A minibinder against a GNAT family acetyltransferase

The binder covers an exposed β-strand edge, the helix beside it and the adjoining loops of a GNAT family acetyltransferase from Micrococcales. A strand edge offers backbone hydrogen bonds to a partner strand, and this 89-residue minibinder lays its first strand along it, while its first helix rests against the target's helix. All structures and outcomes here come from computational prediction, so real binding may differ.

Target sequence: MNGELVGLARIIGDGATICYLQDVLVSPSAQRTGLGRALVREAFAPYSSVRQHVLITDEEAGQKSFYESVGFAQLGESVPGRAFVRFAN

Starting binder: GKLTVENAVAFVREDLKKTKNLRLLELYIMVYKDGGLVIRIVPFVEIDGEEYAITYEFRQEKDKKKPKKKSKIKLKIKIEPAANYQFNI

Here is the predicted structure of the unmutated complex.
Amino acid sequence: MNGELVGLARIIGDGATICYLQDVLVSPSAQRTGLGRALVREAFAPYSSVRQHVLITDEEAGQKSFYESVGFAQLGESVPGRAFVRFAN
Amino acid sequence: GKLTVENAVAFVREDLKKTKNLRLLELYIMVYKDGGLVIRIVPFVEIDGEEYAITYEFRQEKDKKKPKKKSKIKLKIKIEPAANYQFNI
Repeated sequence: MNGELVGLARIIGDGATICYLQDVLVSPSAQRTGLGRALVREAFAPYSSVRQHVLITDEEAGQKSFYESVGFAQLGESVPGRAFVRFAN
Repeated sequence: GKLTVENAVAFVREDLKKTKNLRLLELYIMVYKDGGLVIRIVPFVEIDGEEYAITYEFRQEKDKKKPKKKSKIKLKIKIEPAANYQFNI
């Protein structure tokens, strides 16, 4: 592929217990085309039997509604629980 | 046929069905402006105390003679020590 990359999704996991969504990137020229939602749906399609589908996002506007639109829920809101994180330097 | 994440994952699962020491799996979806699609699946396996990355890279480009028609799916497989593995796009 020698064309411009306009969409990327990356999942890391063990294929059995957890799938972590590491990256979803959509170029400005491809935004508002539904590509982002399609990437997330396609990336997780083979892993419906894996219990944990997990991601971490920043607080930029639109992130929460975007991931809710593809079936994620924020912990501590409609789904009870807590998540803890440590960012290494 | 059409390249999808589910079909690519199914292929890799079948190719590795007898592998016992699968440790980590990475999945990439890359969408290009010219309509090209790359799905990359990278299981990590341990063989005799050493860890290897096996990169399955599925590519589907548009047919140059019929730009709206999907071309055949090309598959490349690369095996390398995990220490040599580097993500690139």

Each round makes substitutions in the parent, the best binder so far, and is judged against it. They are carried forward only if predicted affinity is higher.

Round 1. F87L leaves predicted affinity about the same. Neither phenylalanine nor leucine keeps a steady contact with the target from this binder loop, so the interface has little to lose or gain. The starting design remains the parent.

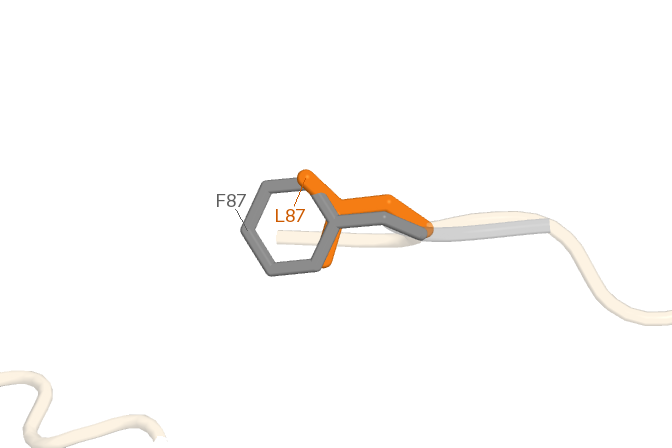
F87L, with the old side chain gray and the new one orange; target residues, blue in close-ups, are too distant to appear here. Throughout, dashed lines are the polar contacts of just the one model drawn; the discussion ignores those that don't recur across predictions.

Round 2. With I89S, predicted affinity is essentially unchanged. The binder's terminal isoleucine only grazes target L5, and serine has no lasting contact. Such a marginal hydrophobic touch appears dispensable.

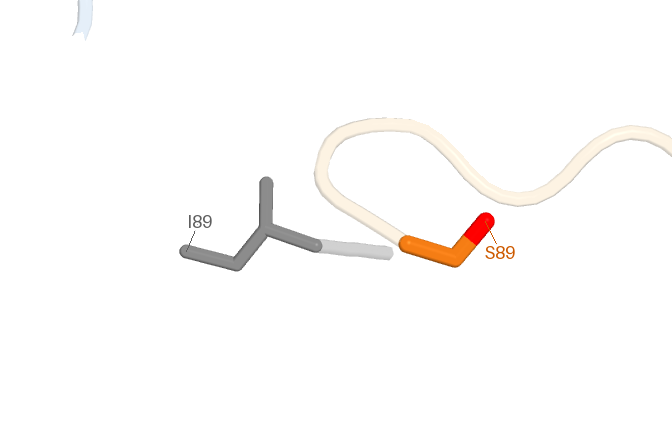
I89S, with the old binder laid onto the new pose and no target residue near enough to draw.

Round 3. L27V makes no appreciable difference to predicted affinity. In the binder's first strand, both residues pair through the backbone with target I11 and touch target A43. Valine gives up packing against I11 but gains packing and a backbone hydrogen bond with target Y47, plausibly an even trade.

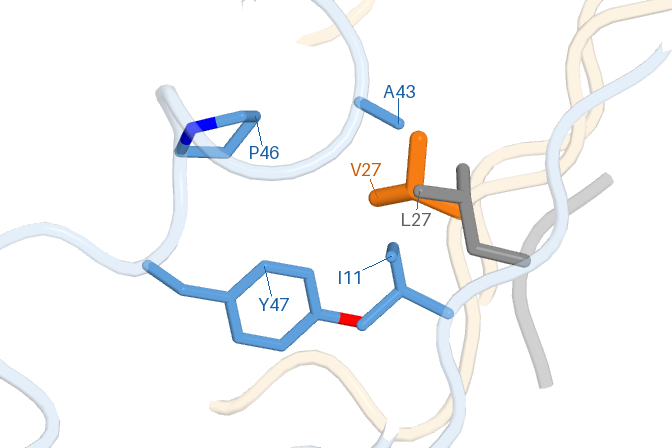
L27V beside target I11, A43, P46 and Y47.

Round 4. Q86H gives about the same predicted affinity. As in round 1, this binder loop position stays clear of the target before and after the substitution.

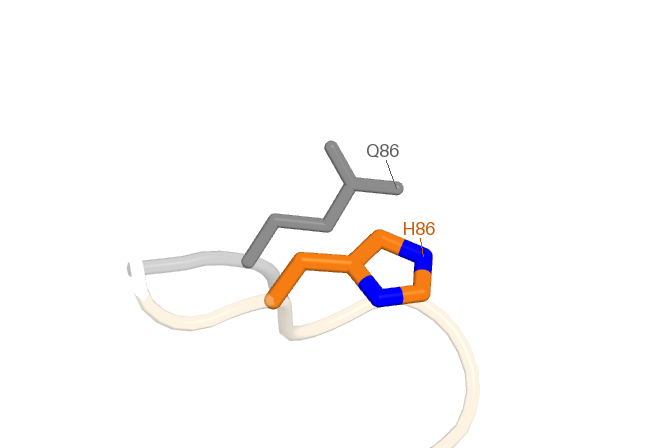
Q86H, with no target residue close enough to show.

Round 5. L24I+L27V+Y28F+E61M leaves predicted affinity level with the parent's. Binder I24 and V27 both engage target Y47, and position 61, in the third strand, moves from target M1 to N2. Lacking tyrosine's hydroxyl, binder F28 loses the hydrogen bond to target R10 but lies across L8, A9 and R10. These gains and losses may cancel.

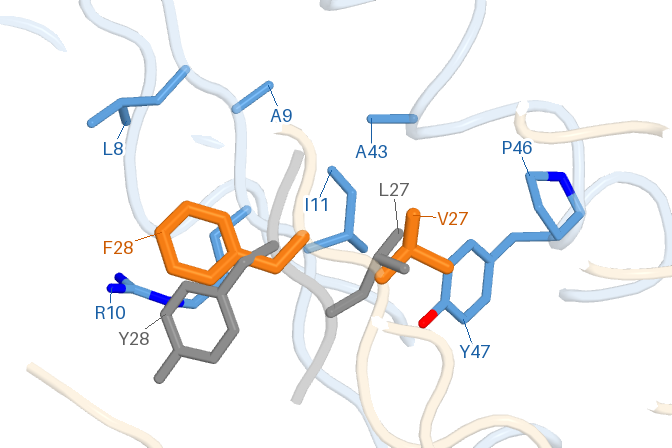
L27V and Y28F with target L8 to I11, A43, P46 and Y47.

Round 6. For V5I+R13L+Y32E+E61D, predicted affinity is much lower. Binder Y32 lies over target M1, G3, E4 and L5; glutamate hydrogen-bonds to the target backbone at N2 and G3 but leaves E4 and L5 uncovered. Binder I5 loses the hold on target E42, while binder L13 and D61 make no steady contact. Losing the aromatic ring is a plausible cost, although no substitution is isolated.

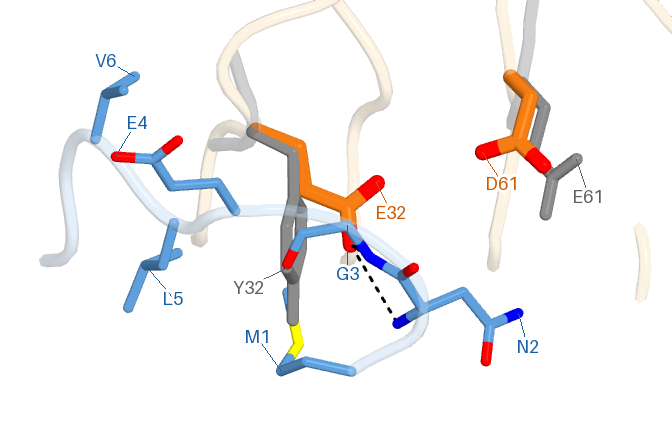
Y32E and E61D near target M1 to V6.

Round 7. L24A+E26P+V31R+I89W lowers predicted affinity. Binder P26 removes the salt bridge to target R10, and proline generally fits strands poorly. Binder R31 keeps its backbone pairing but exchanges target L35 for L39 and a salt bridge with E42. Binder A24 stays peripheral and W89 reaches target L8. The new contacts apparently fail to offset the losses.

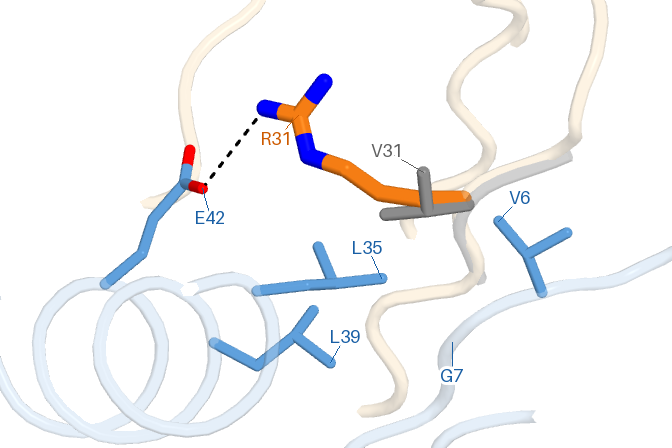
V31R among target V6, G7, L35, L39 and E42.

Round 8. After V5Y+E6P+E26R+M30Q, predicted affinity is about where it was. On the binder helix, Y5 moves to target A38 and P6 to target E42. On the strand, R26 trades the salt bridge with target R10 for contact with I12, and Q30 lets go of target L5. That salt bridge thus seems replaceable, at least in this combination.

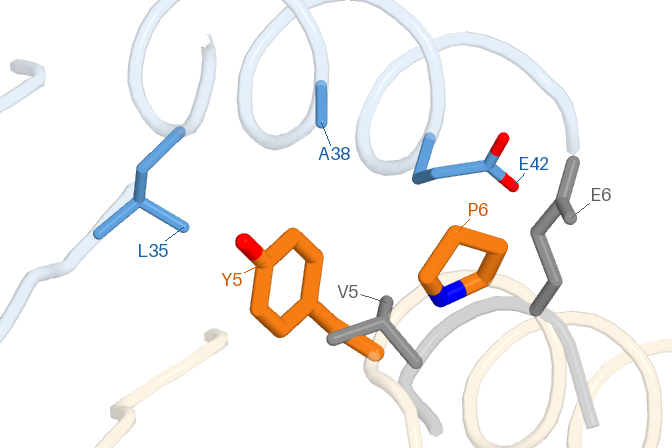
V5Y and E6P near target L35, A38 and E42, with the old binder laid onto the new pose.

Round 9. L25D gives higher predicted affinity, and this design becomes the parent. Binder position 25 keeps its strand pairing with target G13 and adds a backbone hydrogen bond to target Y47. Elsewhere, binder E6 and V9 settle against target E42, despite the like charges of the glutamates. The aspartate forms no salt bridge, so the benefit may come from how the binder is seated.

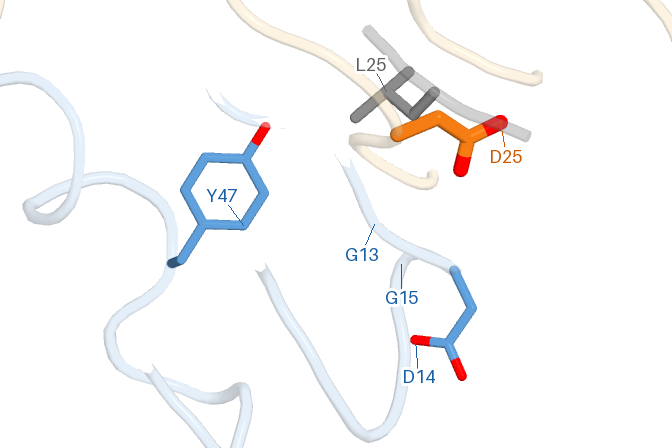
L25D beside target G13, D14, G15 and Y47.

Round 10. With D25L+A83K+Y85F+F87L, predicted affinity is higher, and all four are carried forward. The restored binder L25 retains the backbone bonds to target G13 and Y47 and rests against D14, where an aspartate risks charge repulsion. The three loop residues have no steady target contact, yet they are now the only differences from the start, so their direct contacts do not explain the gain. In this new parent, binder R13 engages target A45 and P46, and binder L24 and L27 both touch target P46 and Y47.

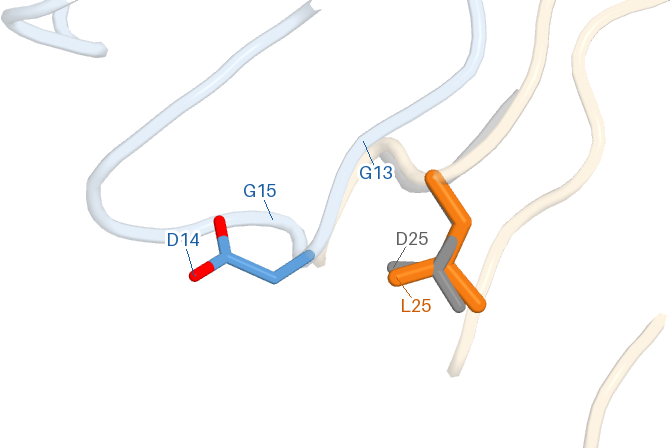
D25L beside target G13, D14 and G15.

Round 11. E6A+R13A+Y28H+I29V makes predicted affinity much lower. The alanines strip the binder helix of contacts: E6 with target E42, and R13 with target A45 and P46. Binder H28 loses the hydrogen bond to target R10, whereas V29 preserves isoleucine's contacts. The helix losses are likely contributors, but the effects cannot be separated here.

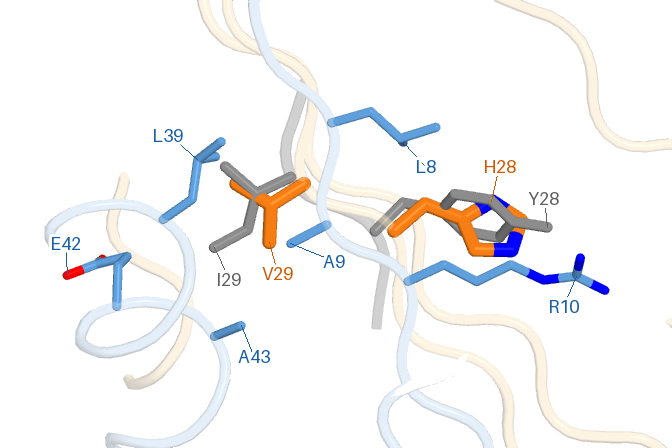
I29V and Y28H with target L8, A9, R10, L39, E42 and A43.

Round 12. L27I yields much lower predicted affinity. Binder I27 still pairs with target I11, but loses contact with A43 and the backbone hydrogen bond to Y47, while binder E6 and V9 leave target E42. Branching near the backbone cannot be the whole reason, since valine is tolerated in round 3, on the earlier parent. Isoleucine's particular shape may force a different seating.

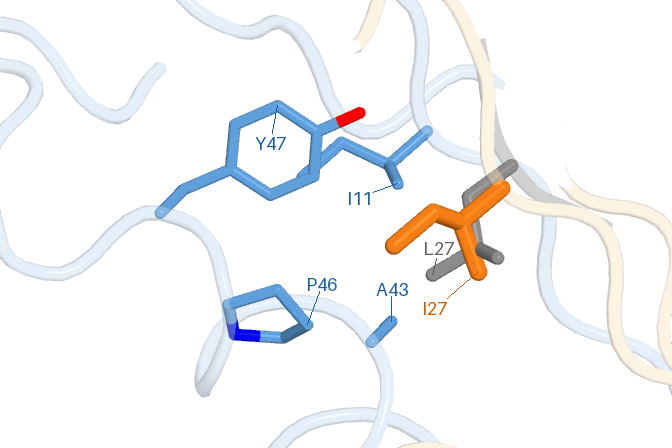
L27I among target I11, A43, P46 and Y47.

Round 13. With L25Y, predicted affinity is far lower. Tyrosine spreads over target G13, D14, G15 and Y47, yet the backbone hydrogen bond to Y47 disappears, and binder E6 and V9 again leave target E42. The ring may be too bulky for the parent's arrangement; touching more residues need not mean a better fit.

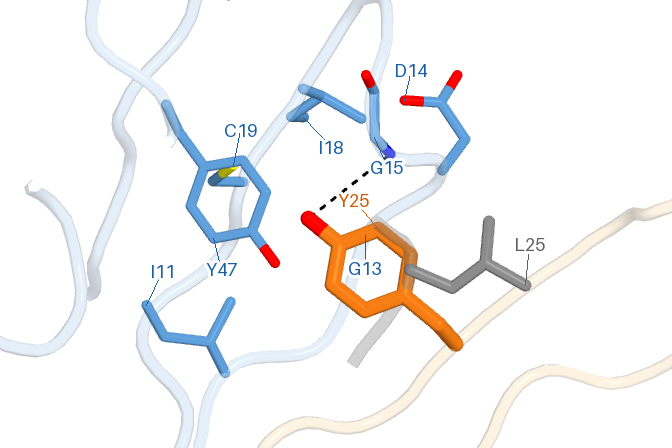
L25Y with target I11, G13 to G15, I18, C19 and Y47.

Round 14. V9E leaves predicted affinity roughly unchanged. On the binder helix, glutamate keeps valine's contacts with target E42 and P46, probably through its methylene groups, although it brings a like charge near E42. Binder R13 also loses its hydrogen bond to target A45 without an evident net cost.

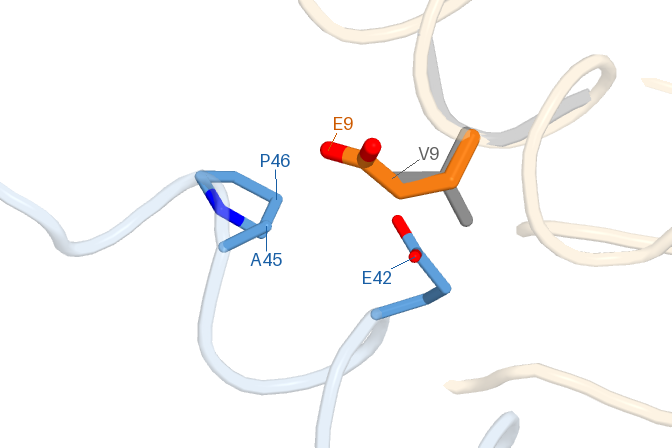
V9E facing target E42, A45 and P46.

Round 15. R23K+L24V+I29F+Y32P results in much lower predicted affinity. Binder F29 still touches target L39 and A43 but loses backbone pairing with A9. Binder P32 merely brushes target E4, where tyrosine covered N2, E4 and L5. Binder V24 loses target P46, and K23 remains marginal. Disturbing the strand with both a bulky ring and a proline is a reasonable explanation.

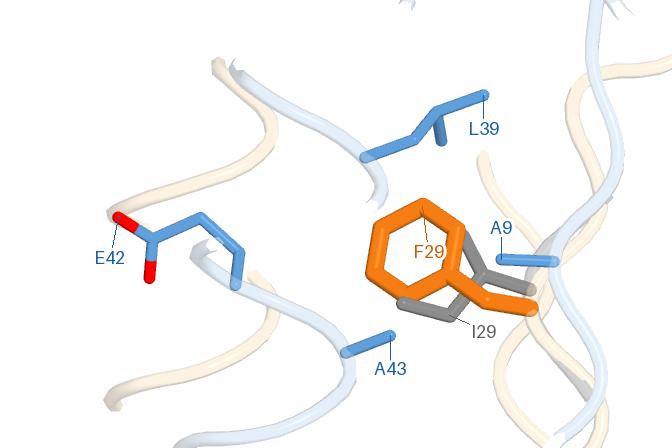
I29F among target A9, L39, E42 and A43.

Round 16. For R23H+Y32E+R59F+N88H, predicted affinity is far lower. As in round 6, binder E32 bonds to the target backbone at N2 and G3 but abandons E4 and L5. Binder H88 loses a backbone hydrogen bond to target N2, while positions 23 and 59 have little contact to lose. The recurrence casts suspicion on Y32E without proving it responsible.

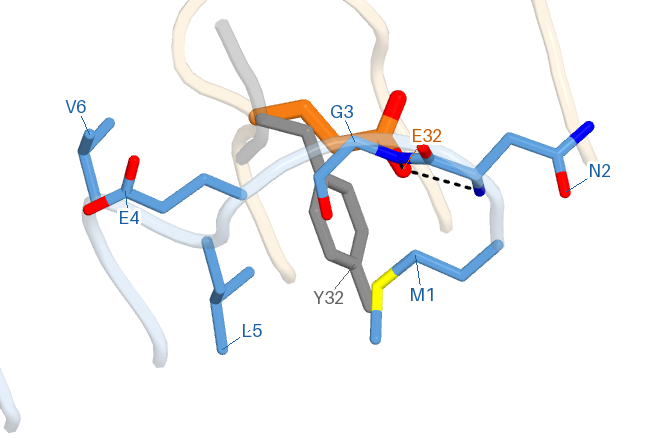
Y32E beside target M1 to V6.

Round 17. R13M brings predicted affinity sharply lower. From the binder helix, arginine lies against target A45 and P46 and hydrogen-bonds to the A45 backbone, at a helix end where exposed carbonyls suit a positive charge. Methionine holds none of these contacts, and binder E6 and V9 leave target E42. Since round 14 loses the hydrogen bond at no evident cost, arginine's value probably extends to its packing or charge.

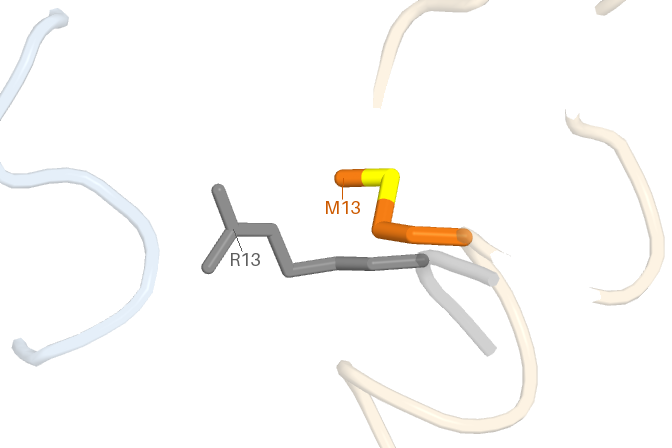
R13M, with the old binder laid onto the new pose and no target residue within drawing range.

Round 18. With R13L+L24K+L27S+Y32P, predicted affinity is lower. Binder L13 loses target A45 and P46, and binder K24 loses target P46 and Y47. Binder S27 keeps its strand pairing and hydrogen-bonds to target Y47 but sheds leucine's packing, while P32 only skims the target. The contacts do not explain why this decline is milder than that of R13M alone.

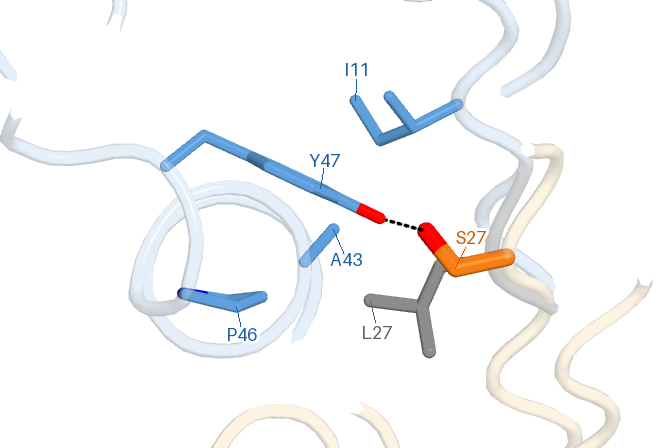
L27S near target I11, A43, P46 and Y47.

Round 19. L27A leaves predicted affinity about the same, and the parent stands. Alanine no longer reaches target A43 or P46, but it touches Y47 and preserves the backbone hydrogen bonds to I11 and Y47. Read alongside round 12, this suggests that backbone placement matters more here than hydrophobic bulk.

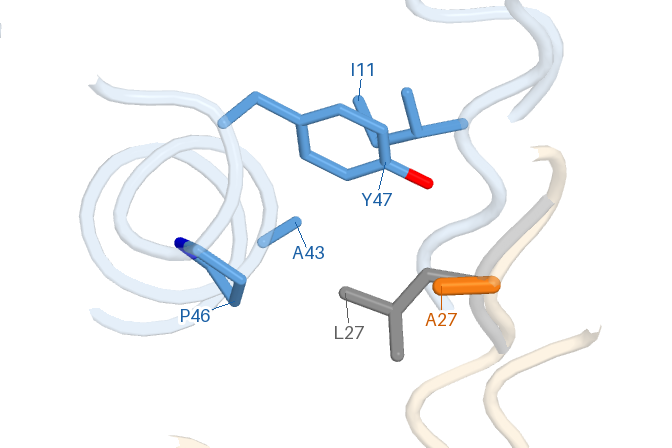
L27A with target I11, A43, P46 and Y47.

The best design is the parent from round 10, whose predicted affinity is much higher than the starting design's and whose interface is modelled with confidence. Because L25D is later reversed, its net substitutions are A83K+Y85F+F87L. None contacts the target steadily, and F87L alone is neutral in round 1, so their joint effect is presumably indirect.

Final binder: GKLTVENAVAFVREDLKKTKNLRLLELYIMVYKDGGLVIRIVPFVEIDGEEYAITYEFRQEKDKKKPKKKSKIKLKIKIEPAKNFQLNI

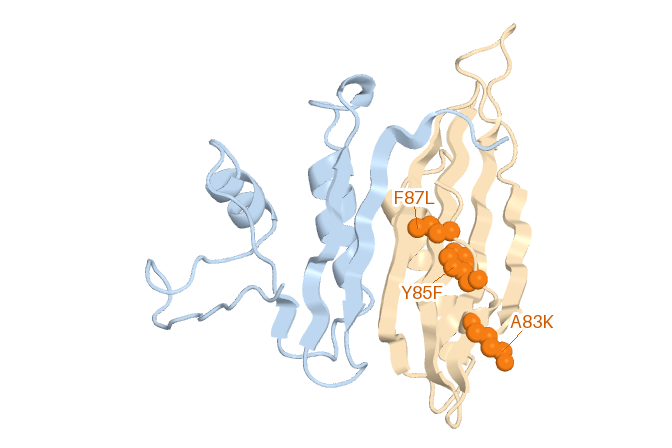
The whole final complex, with the target pale blue, the binder pale orange and the side chains that differ from the start as orange spheres.

The predictions favor a binder strand that pairs continuously with the target's edge: binder 25 with target G13, 27 with I11, 29 with A9, 31 with V6 and G7, and 33 with E4. Along that strand they favor leucine over tyrosine at 25, and accept leucine, valine or alanine, but not isoleucine, at 27. On the weaker evidence of combined substitutions, they prefer aliphatic side chains at binder 24, 29 and 31, tyrosine or phenylalanine at 28 over target R10, and tyrosine at 32 over the target's N-terminal segment.

On the binder helix, the predictions favor arginine at 13, against target A45 and P46. Binder positions 6 and 9 rest on target E42 in the best design, an arrangement lost in many variants with lower predicted affinity, and a like charge there is tolerated. The changes to avoid are removing R13 and, more tentatively, replacing Y32 with glutamate or proline, putting proline at 26, or crowding position 29 with phenylalanine. Overall, the predictions favor side chains that let the strand and helix stay seated together over those that simply touch more of the target.